# Substitutions in a nanobody modelled against an L7Ae-family protein

The target was a ribosomal protein L7Ae/L30e/S12e/Gadd45 domain-containing protein from Eubacteriales. Its site was mostly helical, comprising Lys5, Ala8, Tyr9, Gly11, Phe12, Arg15, Ser16, Gly87, Leu88 and Ala91, with Asn18 in a loop.

Target sequence: MKNPKIDAYIGFAARSRNCLGGFTGVEGAIKSKKAKLVIGDVLLKENTREKLQRMCQMHGVPIIYLEEPGSAAGKHNNLCLAILDHGLAQAIRKAYEAQGVKHDGKDR

Starting nanobody (VHH): QVQLAESGGGLVQPGGSLRLSCSASGGISGFLDMGWYRQAPGKQRELVASILMREPSITNYADSVKGRFTISRDNVEKRVYLEMNNLKPEDTAVYYCNAYRRGTDYWGQGTQVTVSS

This is the structural model for those sequences.
């Protein structure tokens, strides 16, 4: 399930050097407090996903899951990304939550 | 073919201001992002500022220009601007407008900015 608005934010982050890809880069960004949002591919194997989730929880970093986020960043073989800019991270999260609200119907 | 046109460069004293302007043949609405790069003699071209075209409150700046430069979009005039304040000699460079769409970068011819006493 691709969201063109979120894909555009990810692409802009990558082009402006506000996006890291790959587990090692993402881990480093989380531990150094540079990561403002982590994006995992829905295809992450369970072991890797659980490790990533625990690191995010431990360091207070939000995480979401998308289809092929690496492709949006021009990092086709990467199954996880770190967004390094607060404004871009907030824009992505807002669009992601709006997508979930649409699936759940009208907000109460 | 897309053609970008820059204007507004020139010679200015340190502490001065300039405003660069960029337009694109066919308009600016079809690009993912637009921005400004600069290249000083003997150095690599570097990103100065960029703006997301569909949401222009989302911008990016090189650390060396934060707080002094502002990128903006004018949808009525179909232009992207770089307002440069408190200019320093190290800002001296050729400034290039960039636009990006579907894997392709488009570049202007460049406009010289010189900051000198």
């Amino acid at each position: 399930m691709k969201n063109p608005k979120i894909d555009a934010y990810i692409g802009f982050a990558a082009r402006s050097r506000n996006c890291l890809g790959g587990f090692t880069g993402v881990e480093g960004a989380i531990k150094s407090k540079k990561a403002k949002l982590v994006i995992g591919d829905v295809l992450l194997k369970e072991n890797t996903r659980e490790k990533l989730q625990r690191m995010c929880q431990m360091h207070g970093v939000p995480i979401i899951y998308l289809e092929e986020p690496g492709s949006a960043a021009g990092k086709h073989n990467n199954l996880c990304l770190a967004i390094l800019d607060h404004g871009l991270a907030q824009a992505i999260r807002k669009a992601y939550e709006a997508q979930g609200v649409k699936h759940d119907g009208k907000d109460r | 073919q897309v053609q970008l046109a820059e204007s507004g460069g020139g010679l200015v004293q340190p502490g001065g201001s300039l405003r660069l302007s960029c337009s694109a043949s066919g308009g600016i609405s079809g690009f993912l992002d637009m921005g400004w790069y600069r290249q000083a003699p003997g150095k690599q071209r570097e990103l100065v500022a960029s703006i997301l075209m569909r949401e222009p409150s989302i911008t990016n700046y090189a650390d060396s220009v934060k707080g002094r430069f502002t990128i903006s979009r004018d949808n009525v005039e179909k232009r992207v601007y770089l307002e440069m304040n408190n200019l320093k000699p190290e800002d001296t460079a050729v400034y290039y407008c960039n636009a990006y769409r579907r894997g392709t970068d488009y570049w202007g011819q460049g406009t010289q900015v010189t900051v000198s006493s």

All structures and outcomes were computed from predicted complexes and their interfaces, and none was measured. Numbering is sequential along each chain, without an antibody numbering scheme. Each mutant was made from and compared with the template, the best design up to that point.

Initially, the nanobody's Leu52, Glu55 and Ile58 in CDR2 lay against target Tyr9, while Asp33 in CDR1 and Asp105 in CDR3 formed salt bridges with target Arg15. Target Phe12 sat between these groups.

## I51L + L52I + E55D + D105T

The modelled interface deteriorated sharply with I51L + L52I + E55D + D105T. No reliable pose emerged. The substitutions reshaped CDR2 beside target Tyr9 and Phe12 and removed an acidic partner of target Arg15, but their effects could not be separated.

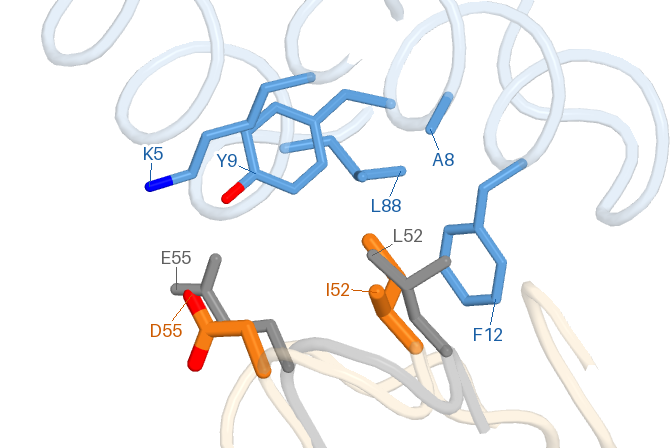
L52I and E55D near target Tyr9 and Phe12, with old side chains in gray, new ones in orange and target residues in blue. Dashes in these pictures mark polar contacts in a single prediction; the text goes by what most predictions agree on, which may be fewer bonds.

## F31Y

F31Y was expected to enhance affinity and was carried forward. Neither side chain at this CDR1 position touched the target consistently, so the contacts did not explain the benefit of the added hydroxyl.

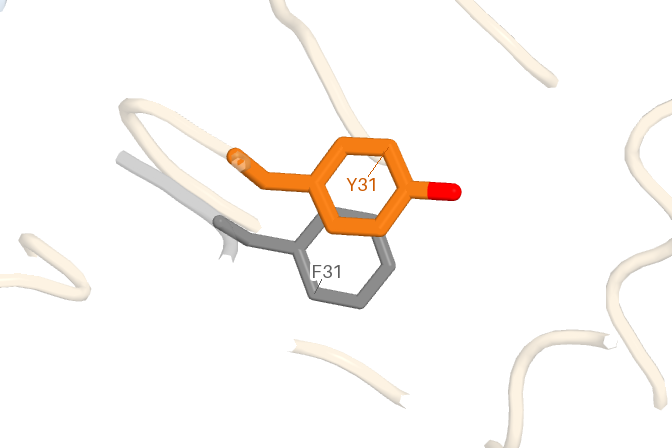
F31Y, with no target residue close enough to be drawn.

## R54I

R54I improved the modelled interface and joined the template. In CDR2, Arg54 had only grazed target Pro4 and Ala8, whereas isoleucine rested against target Lys5. A nonpolar group plausibly suited the lysine's hydrocarbon stem better than another positive charge did. The gain came despite the loss of a hydrogen bond between framework Asn60 and target Asn18.

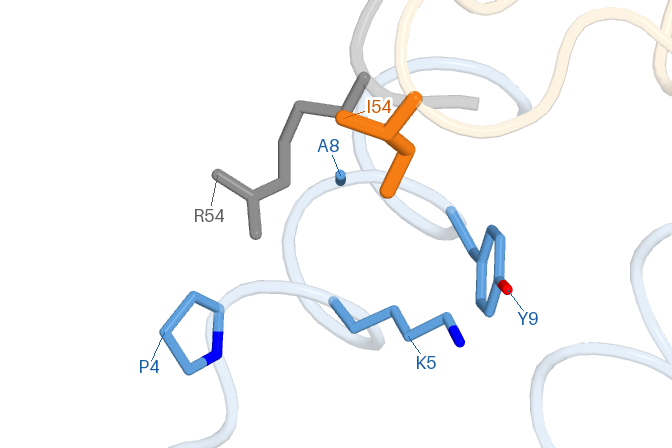
R54I beside target Pro4, Lys5, Ala8 and Tyr9.

## M53L + I54M + E55Y + R102D

Predicted affinity fell steeply for M53L + I54M + E55Y + R102D. Met54 lost the contact with target Lys5, and Tyr55 lay against target Lys5 and Ala8, abandoning the glutamate's hydrogen bond to Tyr9. Binder Leu32 also lost a contact with target Gly11, although the Asn60 hydrogen bond returned. Positions 53 and 102 stayed clear of the target, which made 54 and 55 the likelier, though unproven, causes.

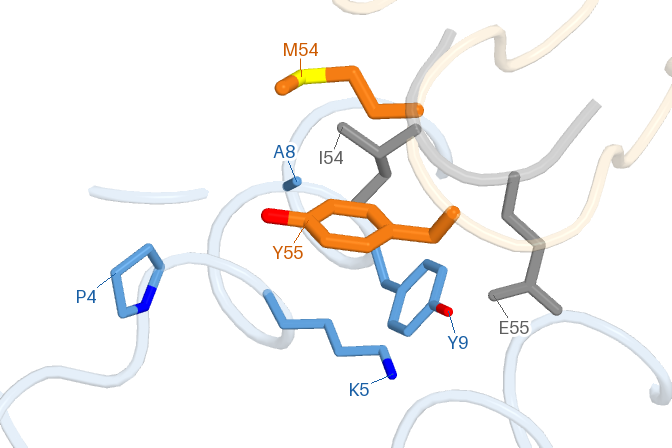
E55Y and I54M near target Pro4, Lys5, Ala8 and Tyr9.

## I51D

I51D severely degraded the modelled interface, leaving no dependable pose. Ile51 had merely brushed target Phe12. This position usually faces the nanobody core, so a charge there may have disturbed the support for CDR2.

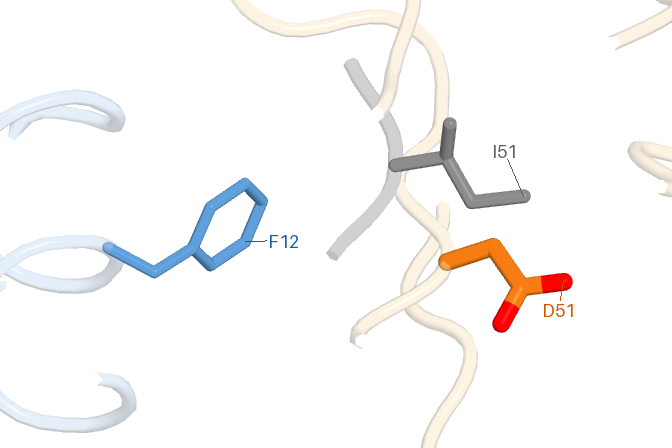
I51D near target Phe12.

## I58Y

I58Y left the modelled interface essentially unchanged and was not retained. Tyrosine kept the isoleucine's contacts with target Tyr9, Phe12 and Leu88 and also reached Gly87 and Ala91. However, binder Ser50 and Asn60 lost touch with Phe12, which may have offset the wider coverage.

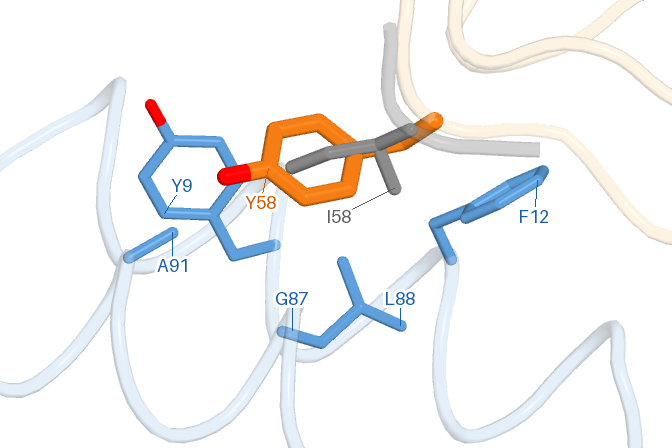
I58Y among target Tyr9, Phe12, Gly87, Leu88 and Ala91.

## L32I + D33N + L52I + I58V

L32I + D33N + L52I + I58V was expected to reduce affinity greatly. The complex could not be placed with confidence. Though individually conservative, the substitutions together neutralized a partner of target Arg15 and altered three side chains covering target Ala8, Tyr9, Gly11, Phe12 and Leu88. No single cause was isolated.

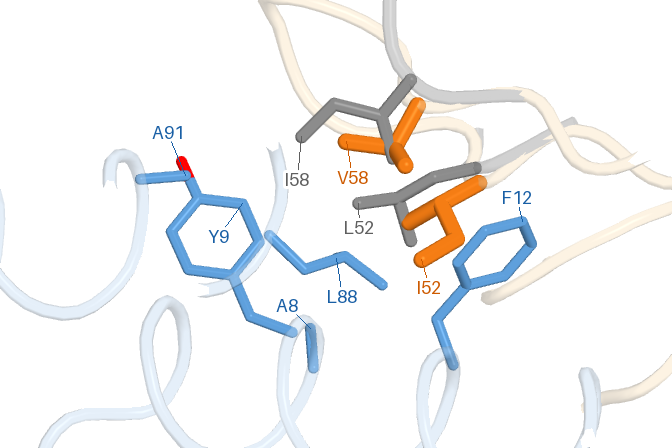
I58V and L52I, laid onto the template's pose, near target Tyr9, Phe12 and Leu88.

## I51L + L52M + N98E + Y100D

A large deterioration of the modelled interface followed I51L + L52M + N98E + Y100D, and the pose was unresolved. In the template's CDR3, Asn98 had hydrogen-bonded to target Arg15 and Tyr100 had lain against it. Extra acids might seem suited to arginine, but they may have crowded the existing aspartates, and the CDR2 changes could equally have been responsible.

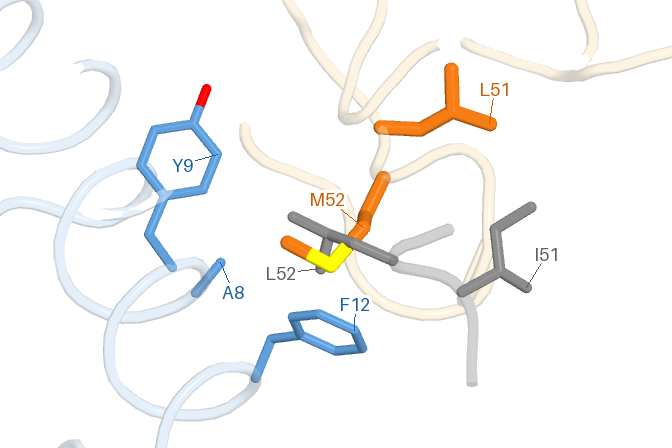
L52M and I51L near target Ala8, Tyr9 and Phe12.

## E55R

E55R was predicted to weaken binding substantially. Arginine still touched target Tyr9 but lacked the glutamate's hydrogen bond to it. The result suggested that an acceptor for the tyrosine hydroxyl mattered, and a positive charge near target Lys5 may have added a penalty.

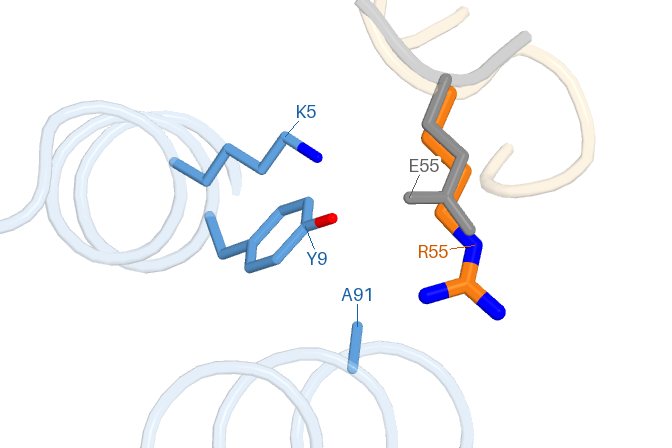
E55R with target Lys5, Tyr9 and Ala91.

## L32H + M53I + E55D + R101Q

The modelled interface improved with L32H + M53I + E55D + R101Q, which became the template. His32 kept the leucine's contacts with target Ala8 and Gly11, added Phe12 and hydrogen-bonded to the Ala8 backbone. Glycine's lack of a side chain plausibly left room for the ring to approach the helix.

Asp55 preserved the hydrogen bond to target Tyr9, and binder Leu52 gained contact with Ala8. Positions 53 and 101 made no lasting target contact before or after. His32 offered the clearest explanation, but its contribution was not isolated.

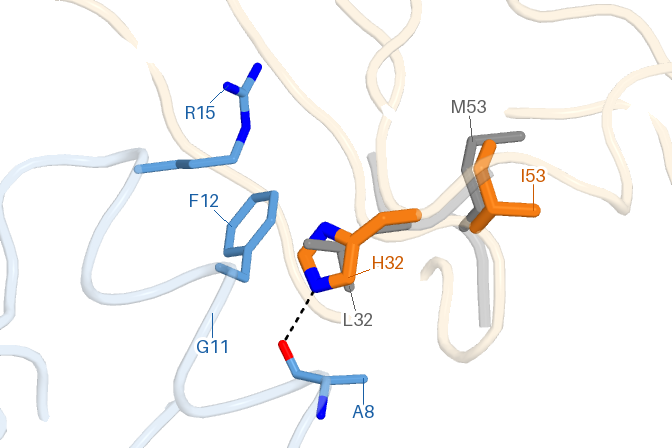
L32H and M53I, with target Ala8, Gly11, Phe12 and Arg15.

## Y100R

Y100R was expected to reduce affinity markedly. Like the tyrosine, arginine lay against target Arg15, but it brought two positive charges together. Repulsion was the likely cause.

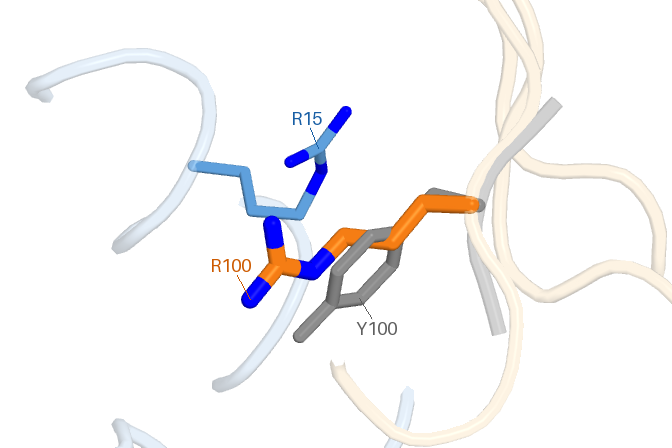
Y100R next to target Arg15.

## D33G

With D33G, the modelled interface deteriorated badly. Glycine gave up the salt bridge to target Arg15 and the contact with Phe12, and the pose shifted. Binder His32 lost its backbone hydrogen bond and its hold on target Gly11 and Phe12, picking up Asp7, while binder Tyr100 moved onto Gly11 and bonded to the Ala8 backbone. Asp33 thus appeared to anchor the nanobody's orientation.

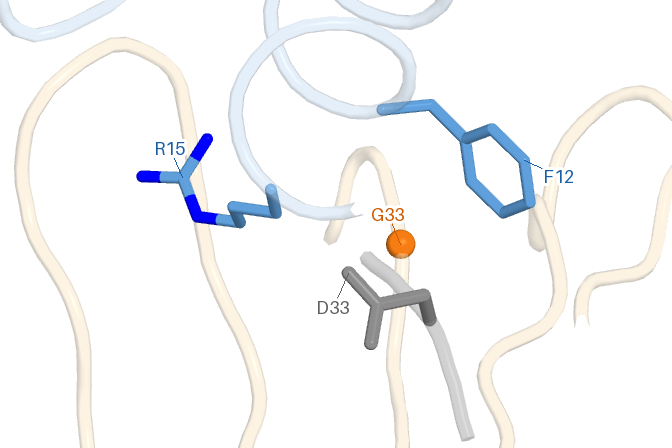
D33G near target Phe12 and Arg15.

## D55Q

D55Q lowered predicted affinity. Glutamine retained the hydrogen bond and contact with target Tyr9, but binder Ile54 parted from target Lys5 and binder Ile58 from target Leu88. The hydrogen bond alone was apparently insufficient; a negative charge may also have helped position CDR2.

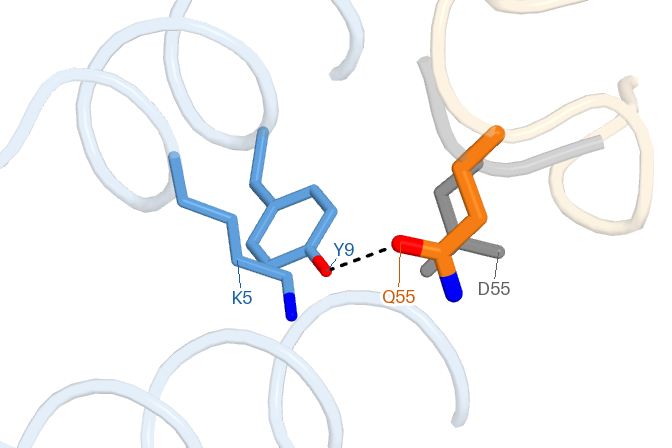
D55Q near target Lys5 and Tyr9.

## H32L + S50T + D55K + Y100W

H32L + S50T + D55K + Y100W caused a major decline in the modelled interface, with no trustworthy pose. It removed the histidine that bonded to target Ala8, reversed the charge beside target Tyr9 and enlarged residues touching target Phe12 and Arg15. The charge reversal echoed E55R, although any of these changes could have contributed.

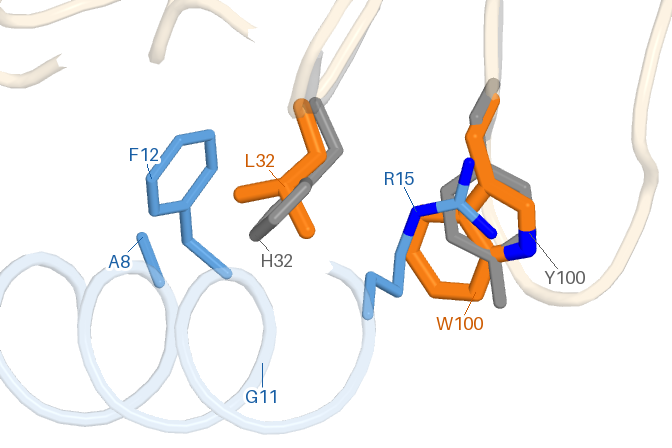
H32L and Y100W near target Ala8, Gly11, Phe12 and Arg15.

## L52V

L52V was expected to reduce affinity considerably. The shorter valine still touched target Tyr9 and Phe12 but no longer reached Ala8. Binder His32 also lost its hydrogen bond and its contacts with target Gly11 and Phe12, suggesting that the leucine's shape helped seat CDR1.

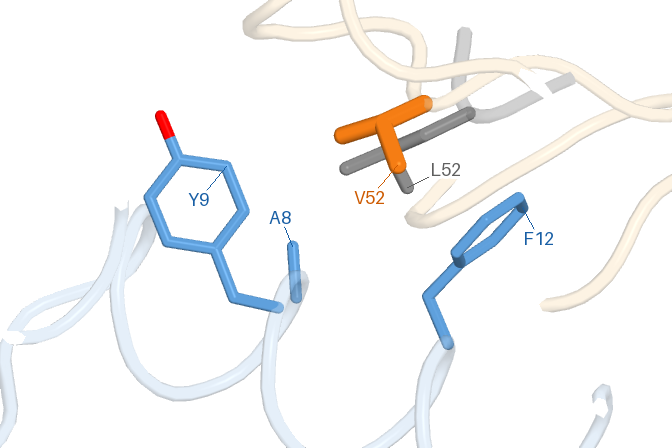
L52V against target Ala8, Tyr9 and Phe12.

## L52P

The modelled interface was far poorer with L52P. Of the leucine's partners, target Ala8, Tyr9 and Phe12, proline kept only Phe12. Its compact ring probably underfilled this patch and may have strained the CDR2 backbone.

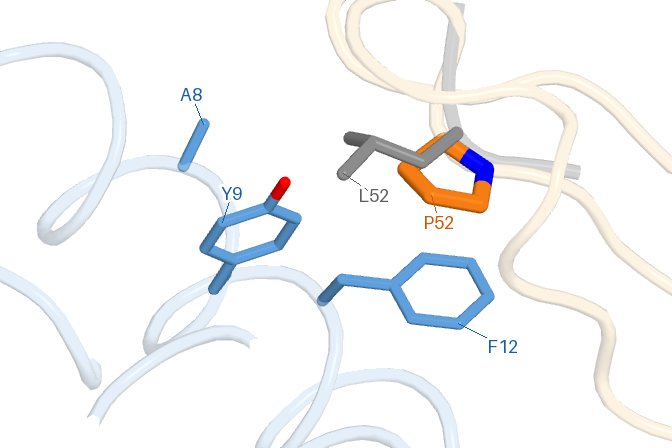
L52P with target Ala8, Tyr9 and Phe12.

## Final design and what the target favored

The best design carried F31Y + L32H + M53I + R54I + E55D + R101Q. Its interface was confidently predicted, and its expected affinity was far higher than that of the starting nanobody.

Final sequence: QVQLAESGGGLVQPGGSLRLSCSASGGISGYHDMGWYRQAPGKQRELVASILIIDPSITNYADSVKGRFTISRDNVEKRVYLEMNNLKPEDTAVYYCNAYQRGTDYWGQGTQVTVSS

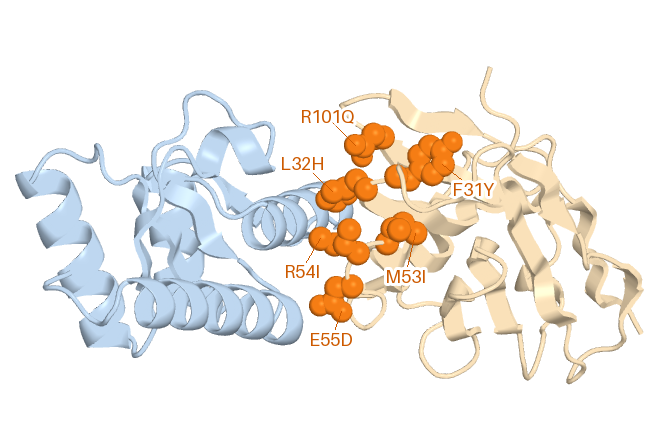
The final complex, with the target in pale blue, the nanobody in pale orange and side chains that differ from the start as orange spheres.

The predictions favored close nonpolar coverage of target Ala8, Tyr9 and Phe12. Binder Leu52 was central, and every mutant that replaced it fared much worse. Position 58 accepted isoleucine or tyrosine toward target Leu88, Ser50 and Asn60 bordered Phe12, and isoleucine outperformed arginine at 54, beside target Lys5. Tyrosine was preferred at 31 for reasons the contacts did not reveal.

Around this patch, the models favored an acid at binder position 55 for target Tyr9 and, less certainly, histidine at 32 for the Ala8 backbone. Target Arg15 was best served by Asp33 and Asp105, with the neutral ring of Tyr100 alongside. The predictions argued against positive charge at 55 or 100, a neutral amide at 55, aspartate at 51, smaller residues at 52 and removal of the Asp33 side chain.